Designing a minibinder against an anti-sigma factor antagonist

How can one small protein complement a mostly helical surface that mixes nonpolar side chains with serine hydroxyls and charges of both signs? The target posing this problem is an anti-sigma factor antagonist from Alphaproteobacteria, and the binder is a 94-residue miniprotein that faces it with four β-strands. All structures and outcomes here are computed predictions, untested by experiment.

Target sequence: MDLTTEHQGNQFTAFLSGQLKYQDNTEFRRLIEEINAAKVRNCVFDLSQLTAIDSAGLGMLVIASDNSETHGWEIVLRGVKGQVRKVLDLSRFDKLMTVIPDPSGE

Starting binder: GVTVVVIMSEPSDELVDLERARRSARRVVRRLARRFPWIRRFERRITRRIVEAMERSGADEIVGVMAKPVSKDLVFAFLELANGSFLVVVIERN

Co-folded model of the target and the binder:
Amino acid sequence: MDLTTEHQGNQFTAFLSGQLKYQDNTEFRRLIEEINAAKVRNCVFDLSQLTAIDSAGLGMLVIASDNSETHGWEIVLRGVKGQVRKVLDLSRFDKLMTVIPDPSGE
Amino acid sequence: GVTVVVIMSEPSDELVDLERARRSARRVVRRLARRFPWIRRFERRITRRIVEAMERSGADEIVGVMAKPVSKDLVFAFLELANGSFLVVVIERN
């Protein structure tokens, strides 16, 4: 997984690319700590460049959701498509957090 | 009824002690049922689904459990397996 972040006002945006798997756990937890410290109103996880997610990756998103509740920020997933969208749909993640599918093209 | 979805990491061909897996899974499901009483009616079904996923994952022991209630009818359970893989168990009452 590659990770880029952006903090503007009350919004924190994390851009994830590649694959979100177990080996990313340490880096992802560090990201959550950074978001918590930023004291933002919401955090957007942009998954538009993410090609794969497994059960460990889903667990990381749940950790993010738990932290959002504890620290008072809103979690949003955007740009979900392909395999990532299929996995999130099968696991009913739309019931746990806001999931915005990749917008259609022009 | 109940809908049970189990998402796993990588599958494995390692042999699994099914009796150990069943005991481990049953212990976890009984713990979930104590916290979420409506799960008790579906313990056998949920245990079976977890054991099947443990077998495909090549693990026979659950070493970590985190449960997140999403609503009164929906629970996510995150199971860390002894071989380092994970299961995500989505349990929804219909």
């Amino acid at each position: 997984m590659d990770l880029t972040t952006e903090h503007q006002g009350n919004q924190f945006t994390a851009f994830l690319s590649g694959q979100l798997k177990y080996q990313d756990n340490t880096e992802f937890r560090r990201l959550i700590e950074e978001i918590n410290a930023a004291k933002v109103r919401n955090c957007v996880f942009d998954l538009s460049q993410l090609t794969a997610i497994d059960s460990a990756g889903l667990g990381m998103l749940v950790i993010a959701s738990d932290n959002s509740e504890t620290h008072g920020w809103e979690i949003v997933l955007r740009g979900v498509k392909g395999q990532v969208r299929k996995v999130l749909d099968l696991s009913r993640f739309d019931k746990l957090m806001t999931v915005i599918p990749d917008p259609s093209g022009e | 009824g109940v809908t049970v979805v189990v998402i796993m990491s990588e599958p494995s061909d390692e042999l699994v002690d099914l009796e150990r897996a069943r005991r481990s899974a049953r212990r976890v499901v009984r713990r979930l049922a104590r916290r979420f009483p409506w799960i008790r009616r579906f313990e056998r079904r949920i245990t079976r689904r977890i054991v099947e996923a443990m077998e495909r994952s090549g693990a026979d022991e659950i070493v970590g459990v985190m449960a997140k209630p999403v609503s009164k009818d929906l629970v996510f359970a995150f199971l860390e397996l002894a071989n380092g893989s994970f299961l995500v168990v989505v349990i929804e009452r219909n």

Each variant makes one replacement in the running best, initially the starting binder, and is compared with it.

T3E replaces the binder's Thr3, a first-strand residue with no consistent target contact. The change is predicted to be tolerated, without benefit, and is not kept. Glu3 forms a salt bridge with the target's Arg92, which may only just repay the cost of drawing the charges out of water.

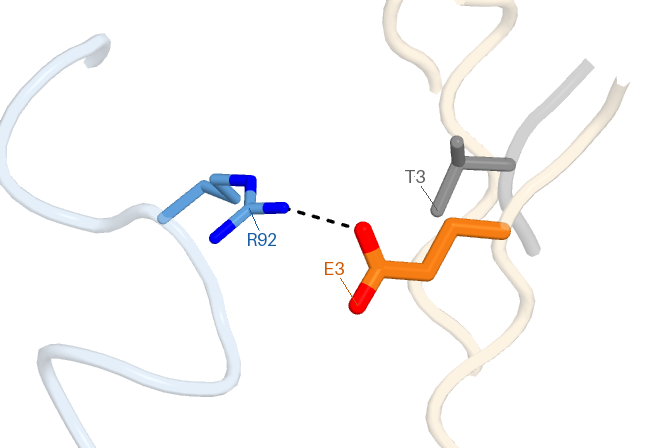
T3E beside the target's Arg92, with the old side chain in gray, the new one in orange and the target in blue. These views use one predicted model apiece and draw its polar contacts as dashes; the text counts only contacts that most of the models share.

Along the same strand, I7L changes an isoleucine that rests against the target's Ser55 and Leu58. Predicted binding hardly moves, so Ile7 stays. Leu7 only grazes those residues and the target's Val87, Leu90 and Ser91, while the binder's Phe76 gains contact with the target's Arg92. Loss and gain may cancel.

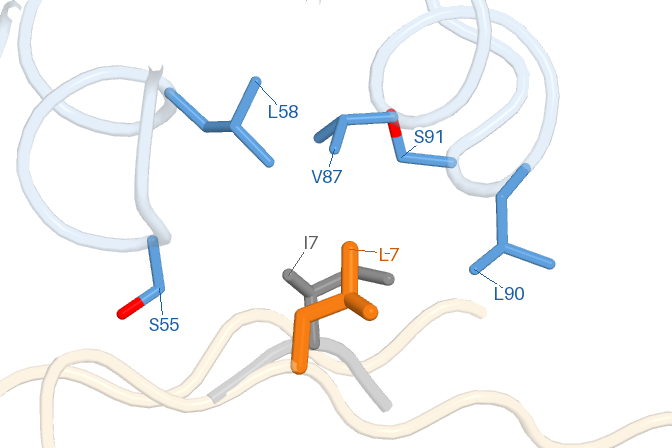
I7L with the target's Ser55, Leu58, Val87, Leu90 and Ser91.

E92G removes the fourth-strand glutamate that forms a salt bridge with the target's Arg92. This variant is predicted to bind more weakly and is dropped. It has no reliable placement on the target, so the cause is uncertain, but glycine both deletes the charge and tends to loosen strands.

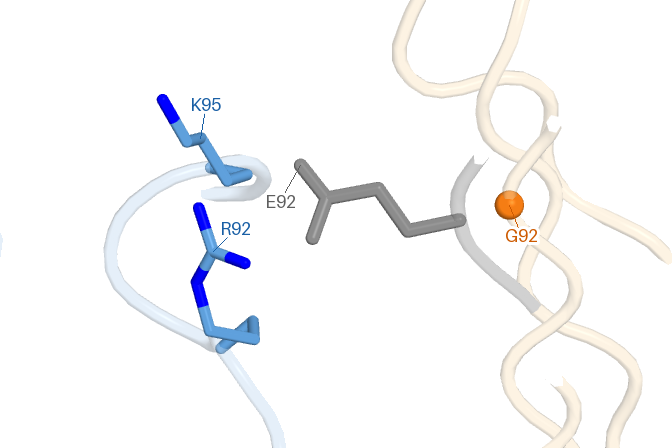
E92G near the target's Arg92 and Lys95.

V2L enlarges the binder's Val2, which lies in the first strand without a regular target partner. The predicted effect is neutral, and valine remains. Leu2 finds no partner either, and a new contact between the binder's Val5 and the target's Leu90 apparently adds little.

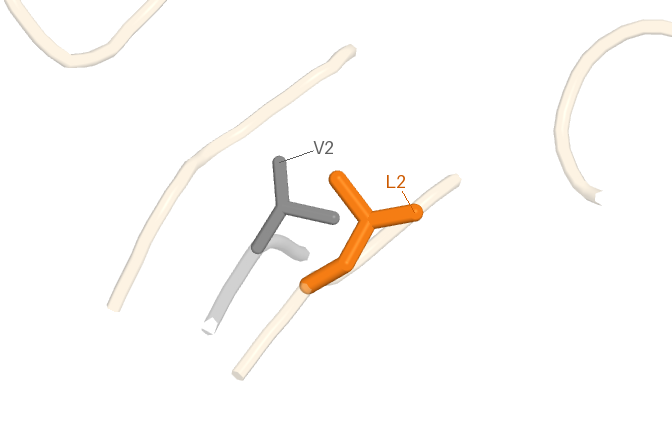
V2L, with no target residue near enough to be drawn.

V5Q puts an amide in place of a first-strand valine that only brushes the target's Leu90. The complex is predicted to be about as stable as before, leaving the running best unchanged. Gln5 hydrogen-bonds to the backbone of that leucine, but the binder's Val90 loses contact with the target's Ser91, possibly an even trade.

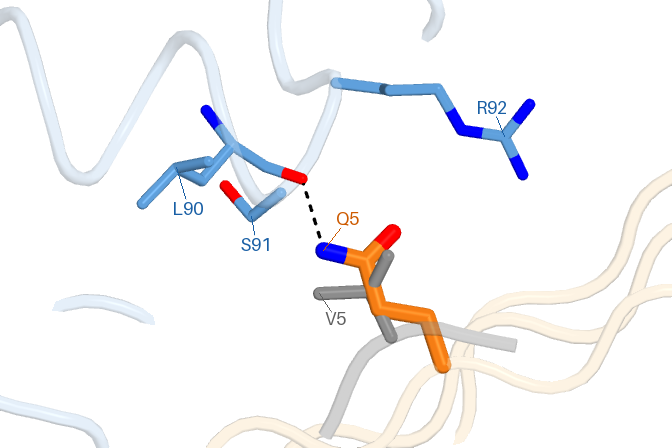
V5Q with the target's Leu90, Ser91 and Arg92.

In the third strand, F78W widens the ring that lies over the target's Gly59. Tryptophan is predicted to be tolerated but no better, and is not adopted. It covers the same glycine, while the binder's Val5 meets the target's Leu90 and the binder's Lys68 hydrogen-bonds to the target's Ser65. Glycine leaves a flat spot on a helix, which either ring may cover adequately.

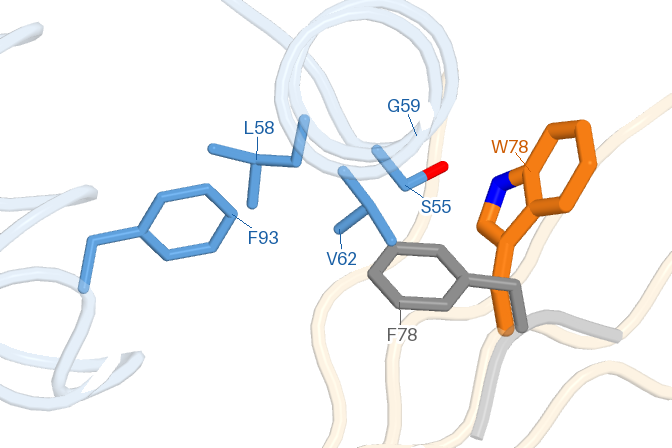
F78W with the target's Ser55, Leu58, Gly59, Val62 and Phe93.

S9D alters a loop serine whose backbone hydrogen-bonds to the target's Ser55. It is predicted neither to boost nor to diminish binding, so serine stays. Asp9 hydrogen-bonds to both the backbone and side chain of Ser55 but lies against the target's Asp54, where repulsion may offset the gain.

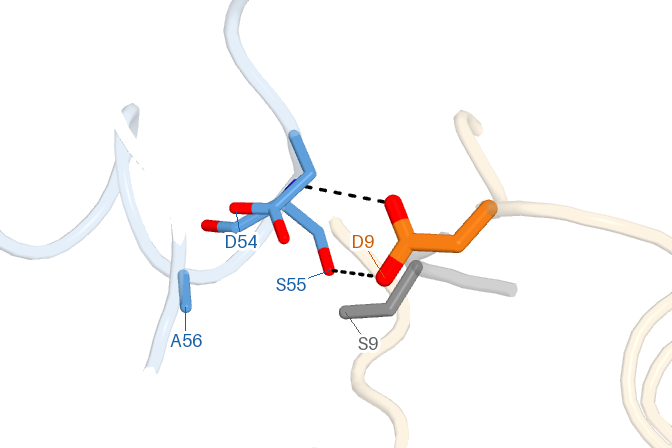
S9D beside the target's Asp54, Ser55 and Ala56.

F78H exchanges the phenyl ring over the target's Gly59 for an imidazole. The replacement is predicted to destabilize the complex and is set aside. No dependable arrangement emerges to inspect. Since phenylalanine and tryptophan both serve here, histidine is probably too small or too polar.

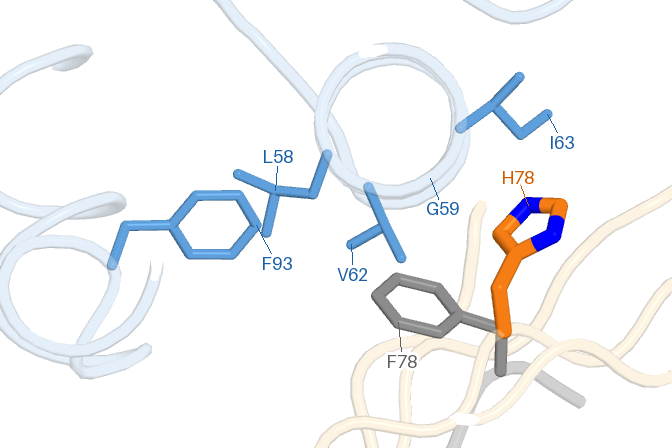
F78H with the target's Leu58, Gly59, Val62, Ile63 and Phe93.

E92W substitutes a large aromatic for the glutamate paired with the target's Arg92. The predicted effect is negative, and the glutamate is retained. The variant's contacts cannot be assigned with confidence, but similar results for glycine and tryptophan point to the missing charge more than to size.

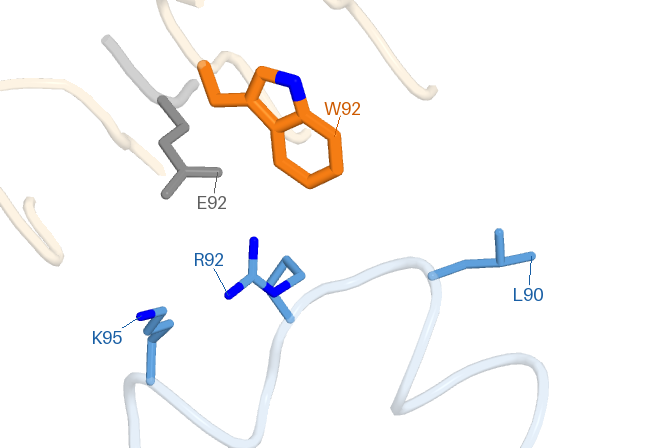
E92W near the target's Leu90, Arg92 and Lys95.

K68V replaces a second-strand lysine that forms salt bridges with the target's Asp66 and Glu69 and leans on its Leu96. Valine is predicted to diminish binding and is not kept. How this variant docks is unresolved, though a short hydrocarbon cannot pair with those acids, which plausibly explains the loss.

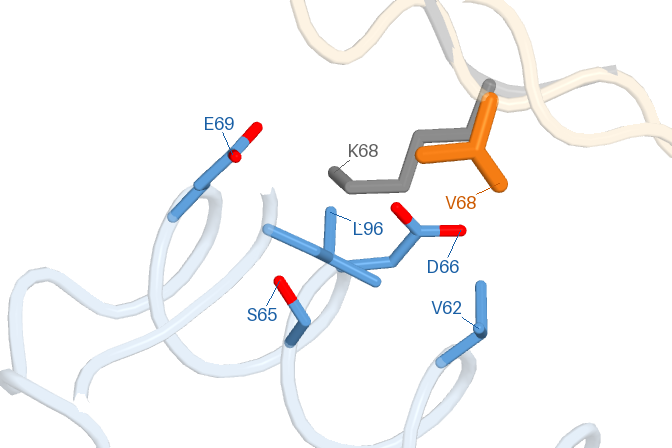
K68V overlaid on the earlier design's pose, with the target's Val62, Ser65, Asp66, Glu69 and Leu96.

K68N puts a neutral amide in place of the same acid-pairing lysine. It too is predicted to be damaging, so lysine remains. Again the bound geometry is uncertain. Polarity alone seems insufficient, suggesting that this position needs reach, positive charge or both.

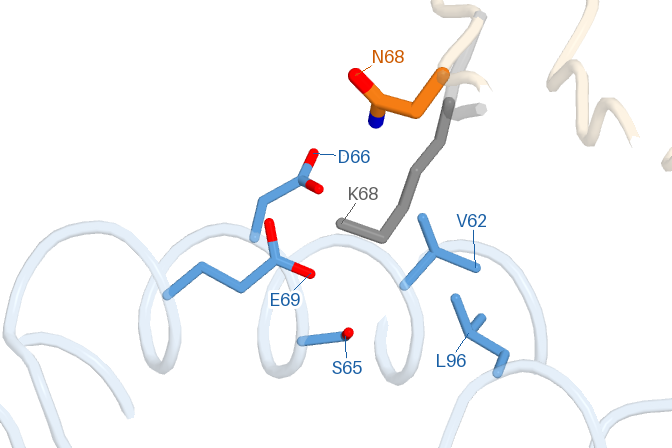
K68N overlaid on the earlier design's pose, with the target's Val62, Ser65, Asp66, Glu69 and Leu96.

F86S changes a fourth-strand phenylalanine that touches the target's Tyr22, Ser55 and Ala56 and hydrogen-bonds to Ser55 through its own backbone. The variant is predicted to bind more tightly and becomes the running best. Ser86 gives up the ring's contacts, keeps the backbone bond and adds a side-chain hydrogen bond to Ser55. A small hydroxyl likely suits this polar spot better than a bulky ring.

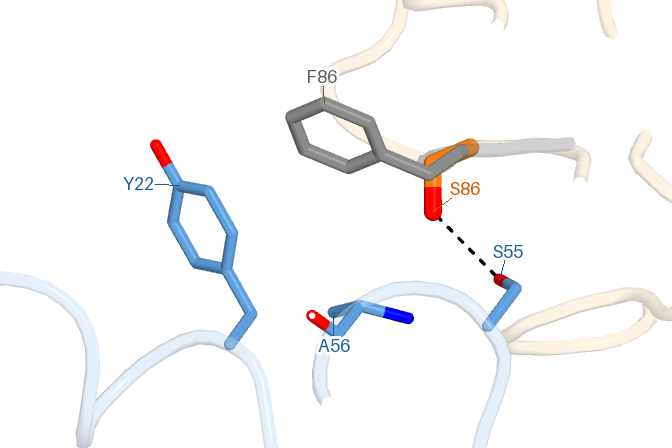
F86S with the target's Tyr22, Ser55 and Ala56.

With Ser86 in the binder, S9D again replaces the loop serine whose backbone bonds to the target's Ser55. Predicted binding is essentially unchanged, and the replacement is left out. Asp9 preserves that bond and touches the target's Asp54. Elsewhere, the binder's Met66 parts from the target's Val62, and the binder's Lys68 from the target's Glu69 and Leu96. The contacts do not explain why these losses cost so little.

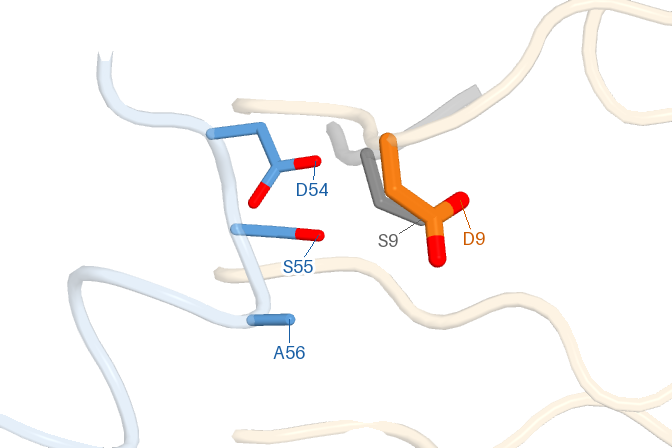
S9D with the target's Asp54, Ser55 and Ala56.

F76H replaces a third-strand phenylalanine that, in the running best, sits against the target's Val62 and Phe93. It is predicted to stabilize the complex greatly and is carried forward. His76 still touches Phe93 and adds a hydrogen bond to the backbone of the target's Ser91. The binder's Ile7 and Glu92 gain packing against the target's Val87 and Arg92, respectively, while its Met66 and Lys68 lose the target's Val62 and Glu69. The likely advantage is a ring that both packs and satisfies a polar backbone group.

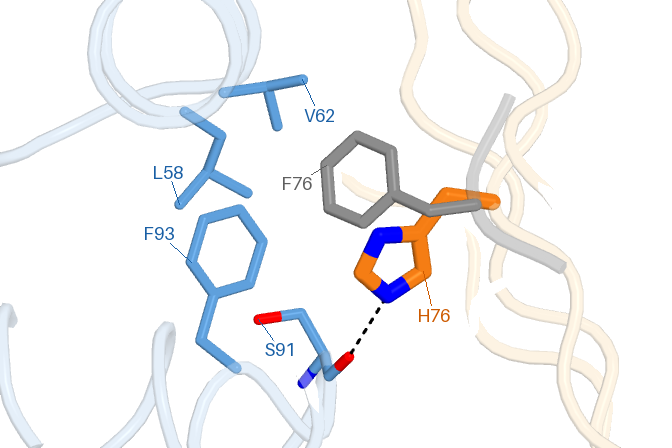
F76H with the target's Leu58, Val62, Ser91 and Phe93.

V88F enlarges a fourth-strand valine in contact with the target's Ser55 and Leu58. This variant is predicted to bind far more tightly and takes over as the running best. Phe88 keeps both partners and extends to the target's Gly59, Val62 and Phe93, probably filling nonpolar space that valine leaves empty. The binder's Lys68 regains its salt bridge with the target's Glu69, and the binder's Phe78 trades the target's Val62 for Ser55 and Ala56.

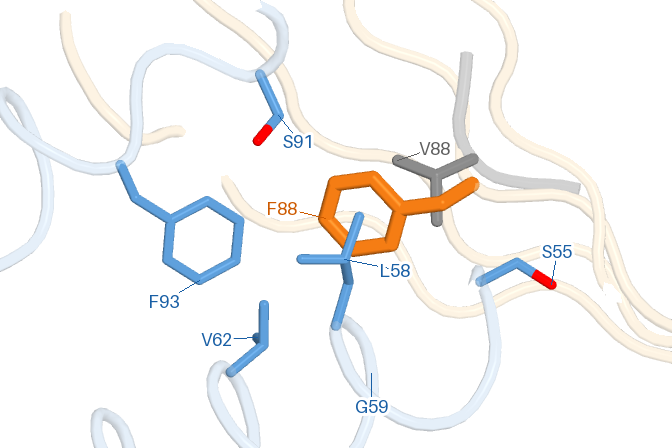
V88F with the target's Ser55, Leu58, Gly59, Val62, Ser91 and Phe93.

K68R replaces the lysine that now touches the target's Val62 and Leu96 and pairs with its Asp66 and Glu69. Arginine is predicted to be tolerated without advantage, so lysine stays. Arg68 keeps the salt bridges but not the nonpolar contacts, and the binder's Phe78 slips away from the target's Ser55. Set beside valine and asparagine, this suggests that a long, positive side chain is what matters.

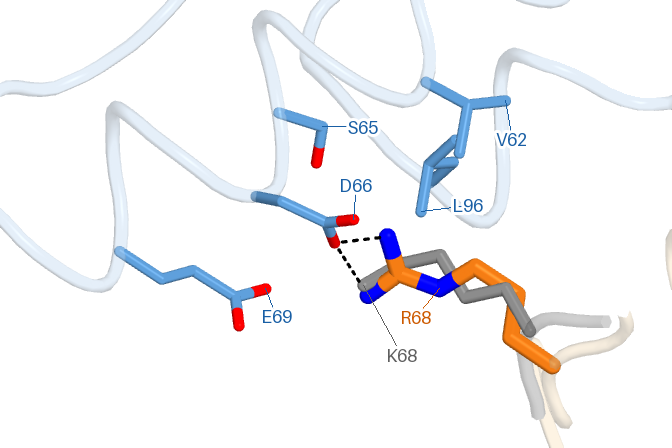
K68R with the target's Val62, Ser65, Asp66, Glu69 and Leu96.

The best design overall carries F86S, F76H and V88F. Its interface is modelled with confidence, and it is predicted to bind far more tightly than the starting binder.

Final binder: GVTVVVIMSEPSDELVDLERARRSARRVVRRLARRFPWIRRFERRITRRIVEAMERSGADEIVGVMAKPVSKDLVHAFLELANGSSLFVVIERN

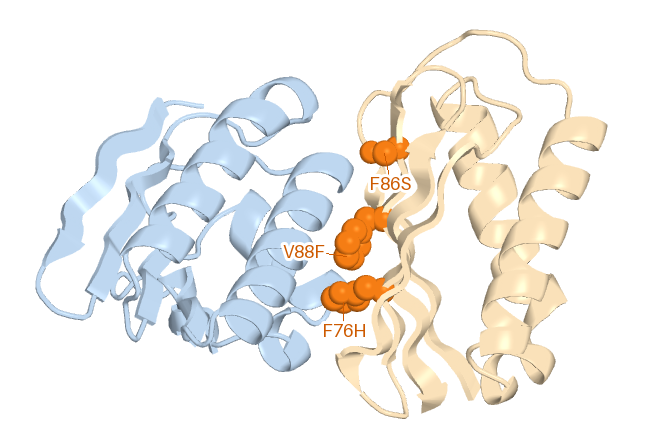
The whole final complex, with the target in pale blue, the binder in pale orange and side chains that differ from the start as orange spheres.

For this target, the predictions favor an aromatic core with well-placed hydrogen bonds around it. Binder position 88 does better with phenylalanine than valine, reaching across the target's Leu58, Gly59, Val62 and Phe93, and position 78 takes phenylalanine or tryptophan over that glycine. Histidine is preferred at binder position 76, where it can bond to the backbone of the target's Ser91, and serine at 86, beside the target's Ser55.

The predictions also favor complementary charges: lysine or arginine at binder position 68 for the target's Asp66 and Glu69, and glutamate at 92 for the target's Arg92. They argue against removing either charge or placing histidine at 78, and they show no clear reward for extra polar contacts from binder positions 3, 5 or 9.